The target is an acyltransferase from Gammaproteobacteria.

Its sequence is: MTMALMFWRLIKMPRVFKNRALNLVYKIFYRKNVRVDWRGVKIINPEGIEIGNDFSAGQGLWLQAVNPNSRLIIGDQVNFSDYVHVGALNKVIISSGCLIGSKVHITDHSHGLTSELNKQADTPPNQRVLYSKGPVIIEKNVWIGDGVVILSGVRIGCGAVVGANSVVTKDVAPFTVVAGVPAKKID

We start from this 64-residue minibinder: MSKRLRELMETAQAYHDLYMFILEVYLAFKGTYADPQKEMWESALKEIKQKEIDQRAKVAAEAA

A model of the two together, with the target as the first chain:
């Protein structure tokens, strides 16, 4: 009886209160304050995912630790907007104080190696082995604009700013503004 | 009933439902938790109850 009543209480709550209920349960079980909009949340292998204190995210949060040894580490006071996707094959670190815009995609891996296309010609891309060029590390207090794509092996230095809709293919120095496809320093 | 009063009453009910939900989850796990978790549950329940009380005061003020 009690379990069925709890289910209906949760289902009937206004969305804001439903999120408050889930965030409070999360706080109690994980001992971390979070402000997550739980609509459309997708979490793959949560044992490989660490989330710091005072994390926030809009709807459609999608976090993946692809393998048992994969590590996705989110620091304290990190803020995600809507529809942020982070996937770790090896390691992705998003350090404390980062602001991540909506629809940002951050992964440390891809299907196969583009330098080896001839060796993979008869294999559909989705059947190719996942490959990482190296970890993705976003250092403290980085601001990533909406729609940015961060590619495998990229380090973004502390305090950097990435302009909206950029594709980051190379490291970004601390306190540097980059934008474009591929992202380049803005003078 | 005015739109403002109805909205305040609905918010008060939402805090009540949140309180009852968290209480029911707490009771379902009572006796299986470590002492630090017990304090977190009780603190959360107290905070939510206070928000419900505060909201009901707003309802009373608006109804007057």
């Amino acid at each position: 009886m009690t379990m069925a009543l709890m289910f209906w209480r949760l289902i009937k709550m206004p969305r804001v209160f439903k999120n408050r209920a889930l965030n409070l349960v999360y706080k109690i079980f994980y001992r971390k304050n979070v402000r997550v909009d739980w609509r459309g949340v997708k979490i793959i292998n949560p044992e490989g995912i660490e989330i710091g204190n005072d994390f926030s995210a809009g709807q459609g949060l999608w976090l993946q630790a692809v393998n048992p040894n994969s590590r996705l580490i989110i620091g304290d006071q990190v803020n995600f907007s809507d529809y942020v996707h982070v996937g770790a094959l090896n390691k992705v670190i998003i350090s404390s104080g980062c602001l991540i815009g909506s629809k940002v995609h951050i992964t440390d891996h891809s299907h196969g190696l583009t330098s080896e296309l001839n060796k993979q010609a008869d294999t559909p891309p989705n059947q190719r082995v996942l490959y990482s060029k190296g970890p993705v590390i976003i250092e403290k207090n980085v601001w990533i604009g909406d729609g940015v794509v961060i590619l495998s092996g990229v380090r973004i230095g502390c305090g950097a700013v990435v302009g909206a809709n950029s594709v980051v293919t190379k490291d970004v120095a601390p306190f540097t503004v980059v934008a474009g496809v591929p992202a380049k320093k803005i003078d | 009933m005015s739109k403002r009063l109805r909205e305040l009453m609905e918010t008060a009910q939402a805090y009540h439902d949140l309180y009852m939900f968290i209480l029911e989850v707490y009771l379902a796990f009572k006796g299986t938790y470590a002492d630090p978790q017990k304090e977190m549950w009780e603190s959360a329940l107290k905070e939510i109850k206070q928000k419900e009380i505060d909201q009901r005061a707003k309802v009373a003020a608006e109804a007057a």

Every structure and binding effect described here is computed, not measured.

Our first candidate is Ala28Gly, in the binder's first helix, and it is predicted to be very harmful. Binder Ala28 makes no consistent contact with the target, yet with glycine there the binder cannot be placed reliably. The contacts don't explain this. Glycine tends to loosen helices, so the damage may be to the binder's own fold.

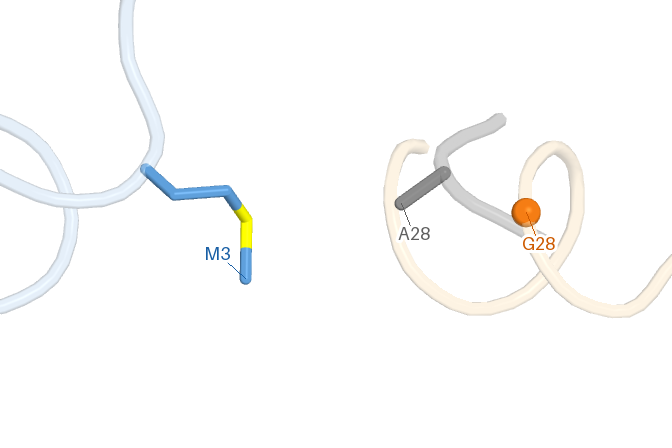
Ala28Gly is shown with target Met3, with the old side chain in gray, the new one in orange and the target residue in blue. Each close-up shows one of several predicted models, with close polar atoms joined by dashes; only those that persist from model to model count as bonds in the text.

A turn back along that helix, Glu24Val brings a large predicted loss. The glutamate rests against target Met6 and Arg9 and forms a salt bridge with the arginine. Valine cannot pair with a charge, and its branched shape is less comfortable in a helix. Either could be why no convincing complex emerges.

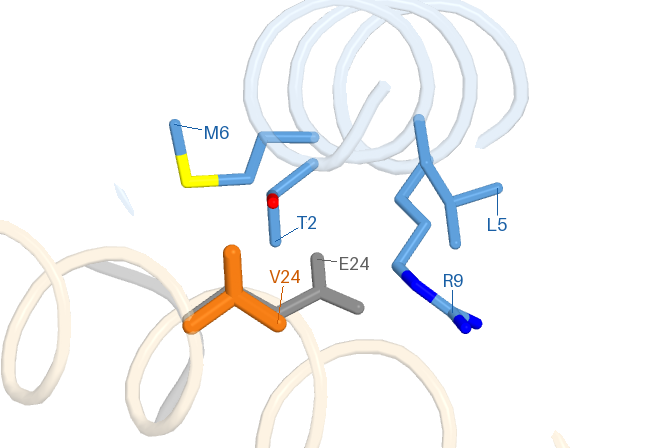
Glu24Val is overlaid on the working design, beside target Thr2, Leu5, Met6 and Arg9.

Leu18Asp, also in the first helix, is predicted to diminish binding. The leucine lies against target Phe17 and Ala21, while the aspartate variant's position is too uncertain to read contacts from. Such a short side chain probably holds its charge close to this nonpolar patch, with little freedom to reach water or a partner.

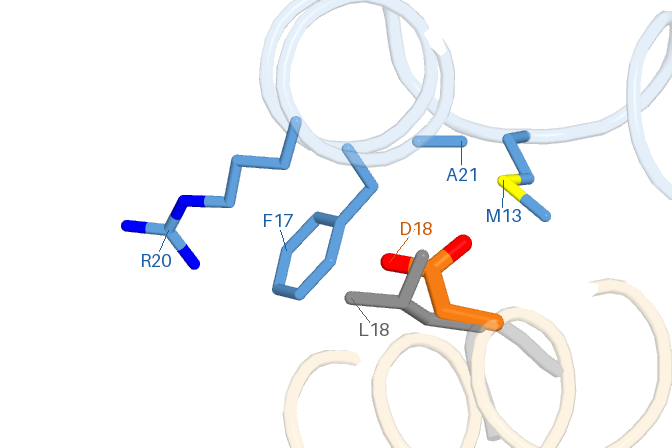
Leu18Asp is superimposed on the working design near target Met13, Phe17, Arg20 and Ala21.

Back at binder position 24, Glu24Ser is predicted to destabilize the complex severely. As with valine, we get no dependable binding arrangement. Serine is polar, but it is small and uncharged, so polarity alone seems unable to replace the salt bridge to target Arg9 and the packing against Met6. The starting sequence remains our working design.

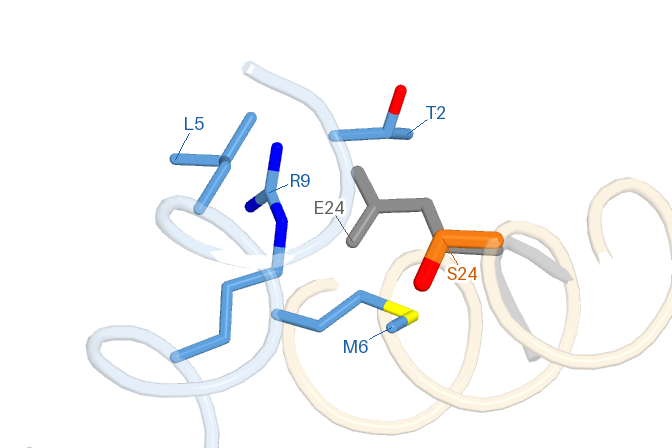
Glu24Ser is laid over the working design, with target Thr2, Leu5, Met6 and Arg9.

In the binder's second helix, Trp41Phe gives a predicted gain. Both rings sit against target Ile28 and Phe29, so the contacts alone don't tell us why. Perhaps the smaller, entirely nonpolar ring fits this hydrophobic surface more easily. We carry Phe41 forward in the working design.

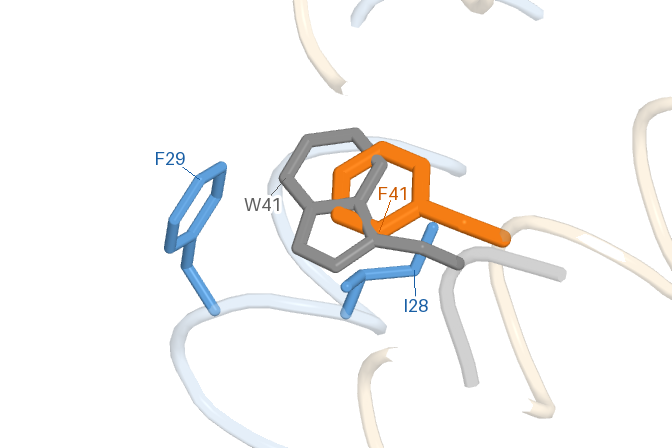
Trp41Phe appears beside target Ile28 and Phe29.

With Tyr15Gln, in the first helix, predicted affinity is much lower. The tyrosine leans on target Phe17 and hydrogen-bonds to target Arg20, and after the mutation the binder finds no clear seat. Glutamine can make hydrogen bonds but has no ring, which suggests that the aromatic surface is what is missed.

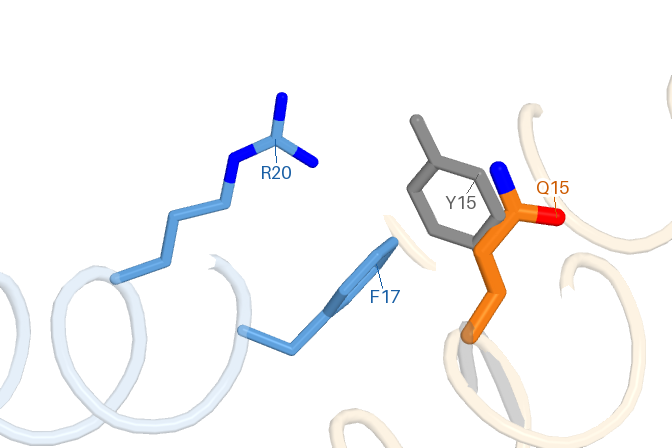
Tyr15Gln is overlaid on the working design next to target Phe17 and Arg20.

Leu18Glu is predicted to be harmless, though no improvement. The glutamate keeps leucine's contact with target Phe17, gives up Ala21 and forms a salt bridge with Arg20. Meanwhile, binder Ile22 picks up target Ala21, and binder Tyr15 loses its hydrogen bond to Arg20. Glutamate is one carbon longer than aspartate, plausibly enough to let it pack while carrying its charge to a partner. We keep Leu18.

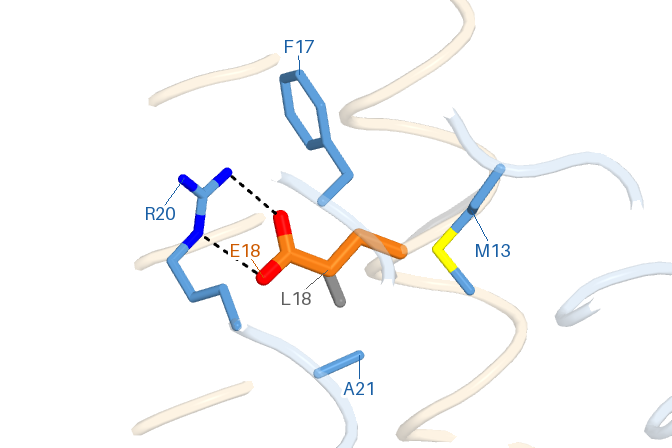
Leu18Glu is drawn among target Met13, Phe17, Arg20 and Ala21.

The next candidate, Tyr15Val, is predicted to diminish binding sharply. Where tyrosine engages target Phe17 and Arg20, valine leaves us without a trustworthy picture of the interface. Being hydrophobic is apparently not enough here, and a short, branched side chain may simply fail to reach the target's ring.

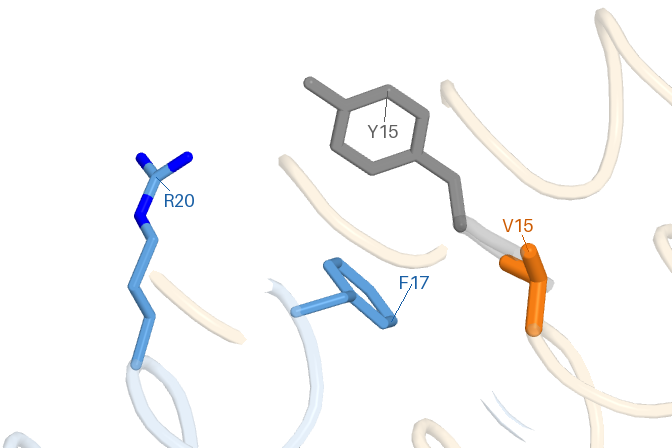
Tyr15Val is shown with target Phe17 and Arg20.

Toward the end of the first helix, Phe29Ser produces a large predicted loss. The binder's Phe29 meets a target phenylalanine that happens to be numbered 29 too. Serine removes that ring-to-ring contact, and the binding mode becomes uncertain. The lost bulk could matter to the interface, to the binder's own packing, or to both.

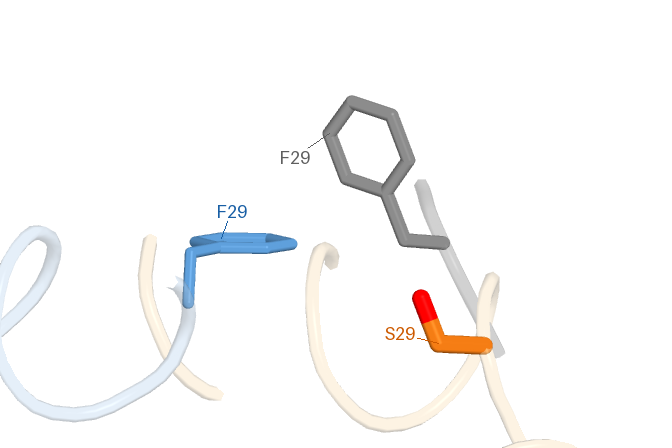
The binder's Phe29Ser mutation is seen with the target's Phe29.

Pro36Asp, early in the second helix, is predicted to boost binding greatly. Proline only grazes target Arg31, whereas aspartate forms a salt bridge with it, and binder Gln37 now settles against the same arginine. Pairing with this charged loop residue is the likely benefit, although replacing proline may also let the backbone adjust. Asp36 joins Phe41 in the working design.

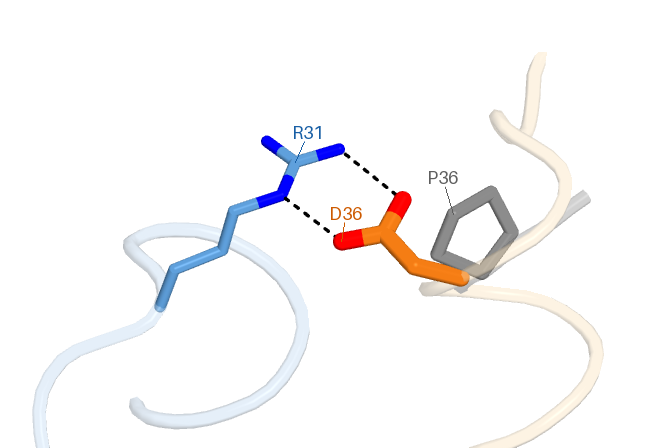
Pro36Asp is pictured alongside target Arg31.

In the first helix, Ala14Ile is predicted to be harmful. Isoleucine touches target Pro14 and Phe17 just as alanine does, but its neighbors change partners. Binder Leu18 trades target Phe17 for Met13, and binder Tyr15 loses its hydrogen bond to target Arg20. The extra bulk seems to crowd a close fit, and alanine stays.

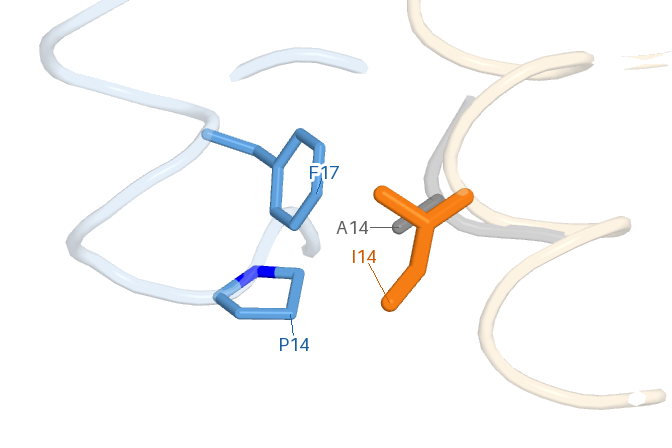
Ala14Ile is shown near target Pro14 and Phe17.

For Gln37Ile, in the second helix, predicted affinity is far lower. The glutamine hydrogen-bonds to the backbone of target Ile28 and nestles against both Ile28 and Arg31. The isoleucine variant has no well-defined placement. Its side chain cannot make that hydrogen bond, which may be what fixes this helix in position on the target.

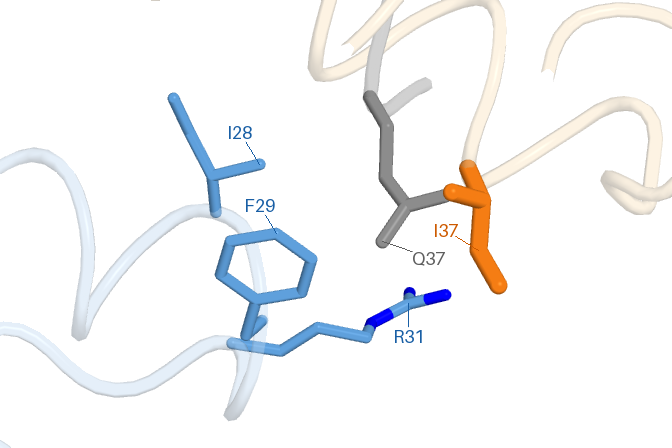
Gln37Ile appears with target Ile28, Phe29 and Arg31.

Farther along the second helix, Lys51Glu is predicted to stabilize the complex. Lysine has no lasting contact with the target, but glutamate makes a salt bridge with target Arg20, so reversing the charge plausibly turns a repulsion into an attraction. Elsewhere, binder Glu24 and Leu27 gain contact with target Met1, and binder Tyr15 gives up its hydrogen bond to Arg20. Glu51 goes into the working design.

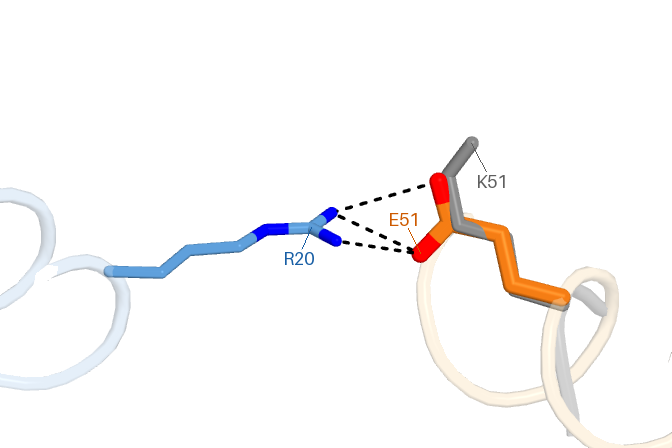
Lys51Glu is drawn next to target Arg20.

Met40Tyr, in the same helix, comes out as a predicted loss. Methionine touches target Ile28, and tyrosine reaches Lys27 as well. Binder Val25 and Phe29 also come against target Phe29, which neither touches in the current working design, while binder Leu27 leaves target Met1. These changes offer no clear explanation, and they remind us that added contact need not mean a better fit. We retain Met40.

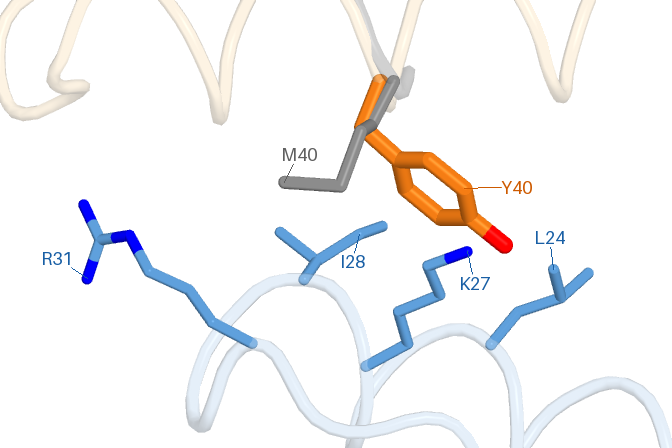
Met40Tyr is seen among target Leu24, Lys27, Ile28 and Arg31.

Tyr15Phe leaves predicted affinity about the same. Either ring lies against target Phe17, although binder Leu27 loses touch with target Met1 in the variant. The working design already lacks the tyrosine's hydrogen bond, so removing the hydroxyl presumably costs little. Set beside glutamine and valine, this result points to the ring as the important feature. Tyr15 stays.

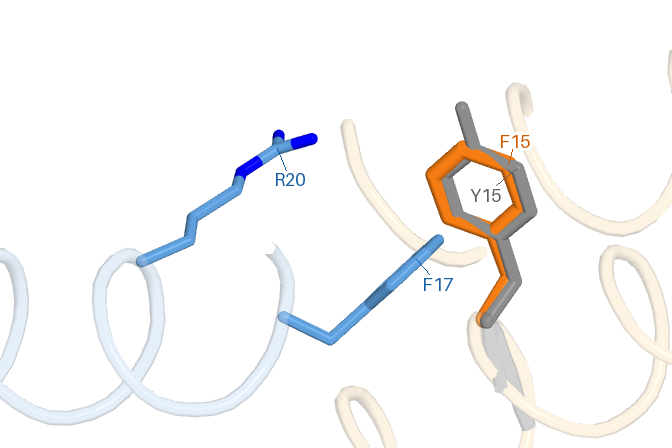
Tyr15Phe is pictured with target Phe17 and Arg20.

Glu24Asp is predicted to be essentially neutral. The shorter acid keeps the salt bridge to target Arg9 and the contact with Met6, but no longer packs against Met1 or Arg9. Binder Leu27 also parts from target Met1, and binder Phe41 from target Phe29. Given how valine and serine fare, negative charge appears to matter more here than exact length. We continue with Glu24.

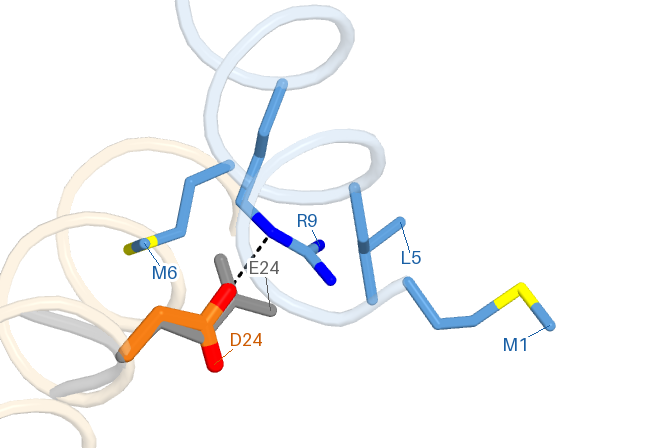
Glu24Asp is shown beside target Met1, Leu5, Met6 and Arg9.

A turn earlier in the first helix, Phe21Ile is predicted to destabilize the complex. The phenylalanine spans target Met6, Arg9, Leu10, Met13 and Ala21, and isoleucine lets go of Met6 and Ala21. Binder Ile22 takes over the Ala21 contact, but binder Glu24 stops packing against target Arg9 and binder Leu27 loses target Met1. The smaller side chain probably underfills this broad site, so Phe21 remains.

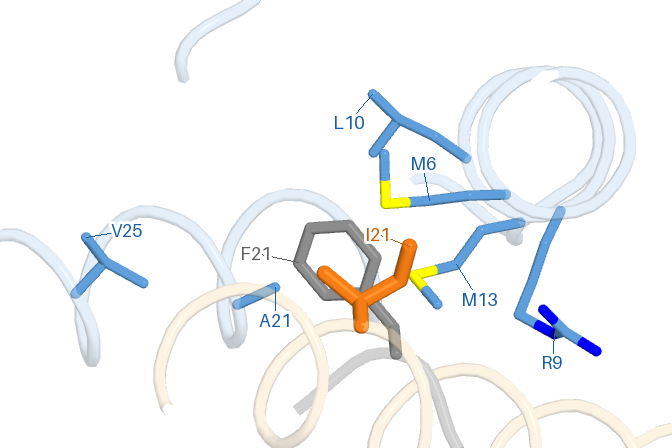
Phe21Ile is drawn with target Met6, Arg9, Leu10, Met13, Ala21 and Val25.

Next door, Ile22Met yields neither a predicted gain nor a loss. Methionine preserves isoleucine's contact with target Leu24 and extends to target Val25. The binder's own Val25 gains target Phe29, while binder Leu27 drops target Met1. Either hydrophobic side chain seems to serve, and the working design keeps Ile22.

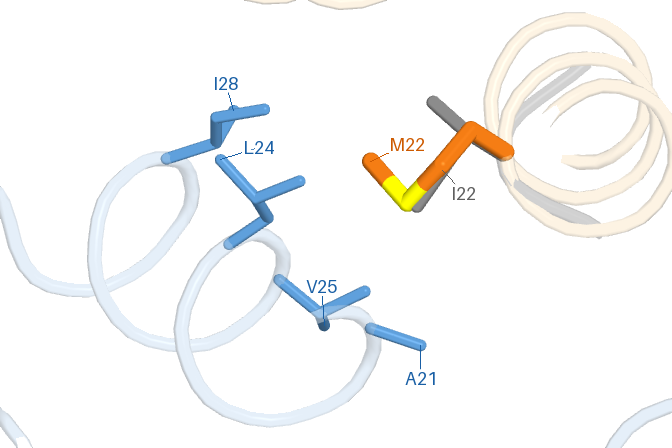
Ile22Met appears near target Ala21, Leu24, Val25 and Ile28.

The best design of the series is therefore Pro36Asp + Trp41Phe + Lys51Glu. Its predicted affinity is much higher than that of the start, and its interface is modelled with confidence.

Here is its sequence: MSKRLRELMETAQAYHDLYMFILEVYLAFKGTYADDQKEMFESALKEIKQEEIDQRAKVAAEAA

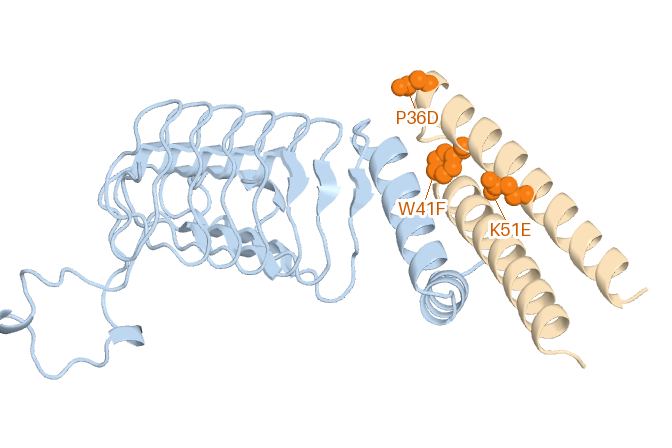
The whole complex has the target in pale blue and the binder in pale orange, with the side chains of Pro36Asp + Trp41Phe + Lys51Glu as orange spheres.

So what does this target want from a binder? The predictions favor a hydrophobic face spread across both helices. On the first, they favor a large ring at position 21, reaching from target Met6 to Ala21. Around target Phe17, they favor a small residue at binder position 14, an aromatic at 15, and leucine at 18, where glutamate is also tolerated. Isoleucine or methionine suits position 22. On the second helix, phenylalanine is preferred to tryptophan at 41, against target Ile28 and Phe29, and binder Gln37 supplies a hydrogen bond to the target's backbone.

Around that face, the predictions favor acids opposite the target's arginines: glutamate or aspartate at 24 for Arg9, aspartate at 36 for Arg31, and glutamate at 51 for Arg20. In the best design, binder Asp17 also pairs with Arg9 and binder Glu47 with Arg20, though no candidate tests them.

Finally, the predictions argue against removing the charge at binder position 24, the rings at 15 and 21, or the hydrogen-bonding side chain at 37. They disfavor aspartate at 18, and the added bulk of isoleucine at 14 or tyrosine at 40. They also favor keeping binder Ala28 and Phe29 over glycine and serine, even though neither makes steady contact with the target in the best design.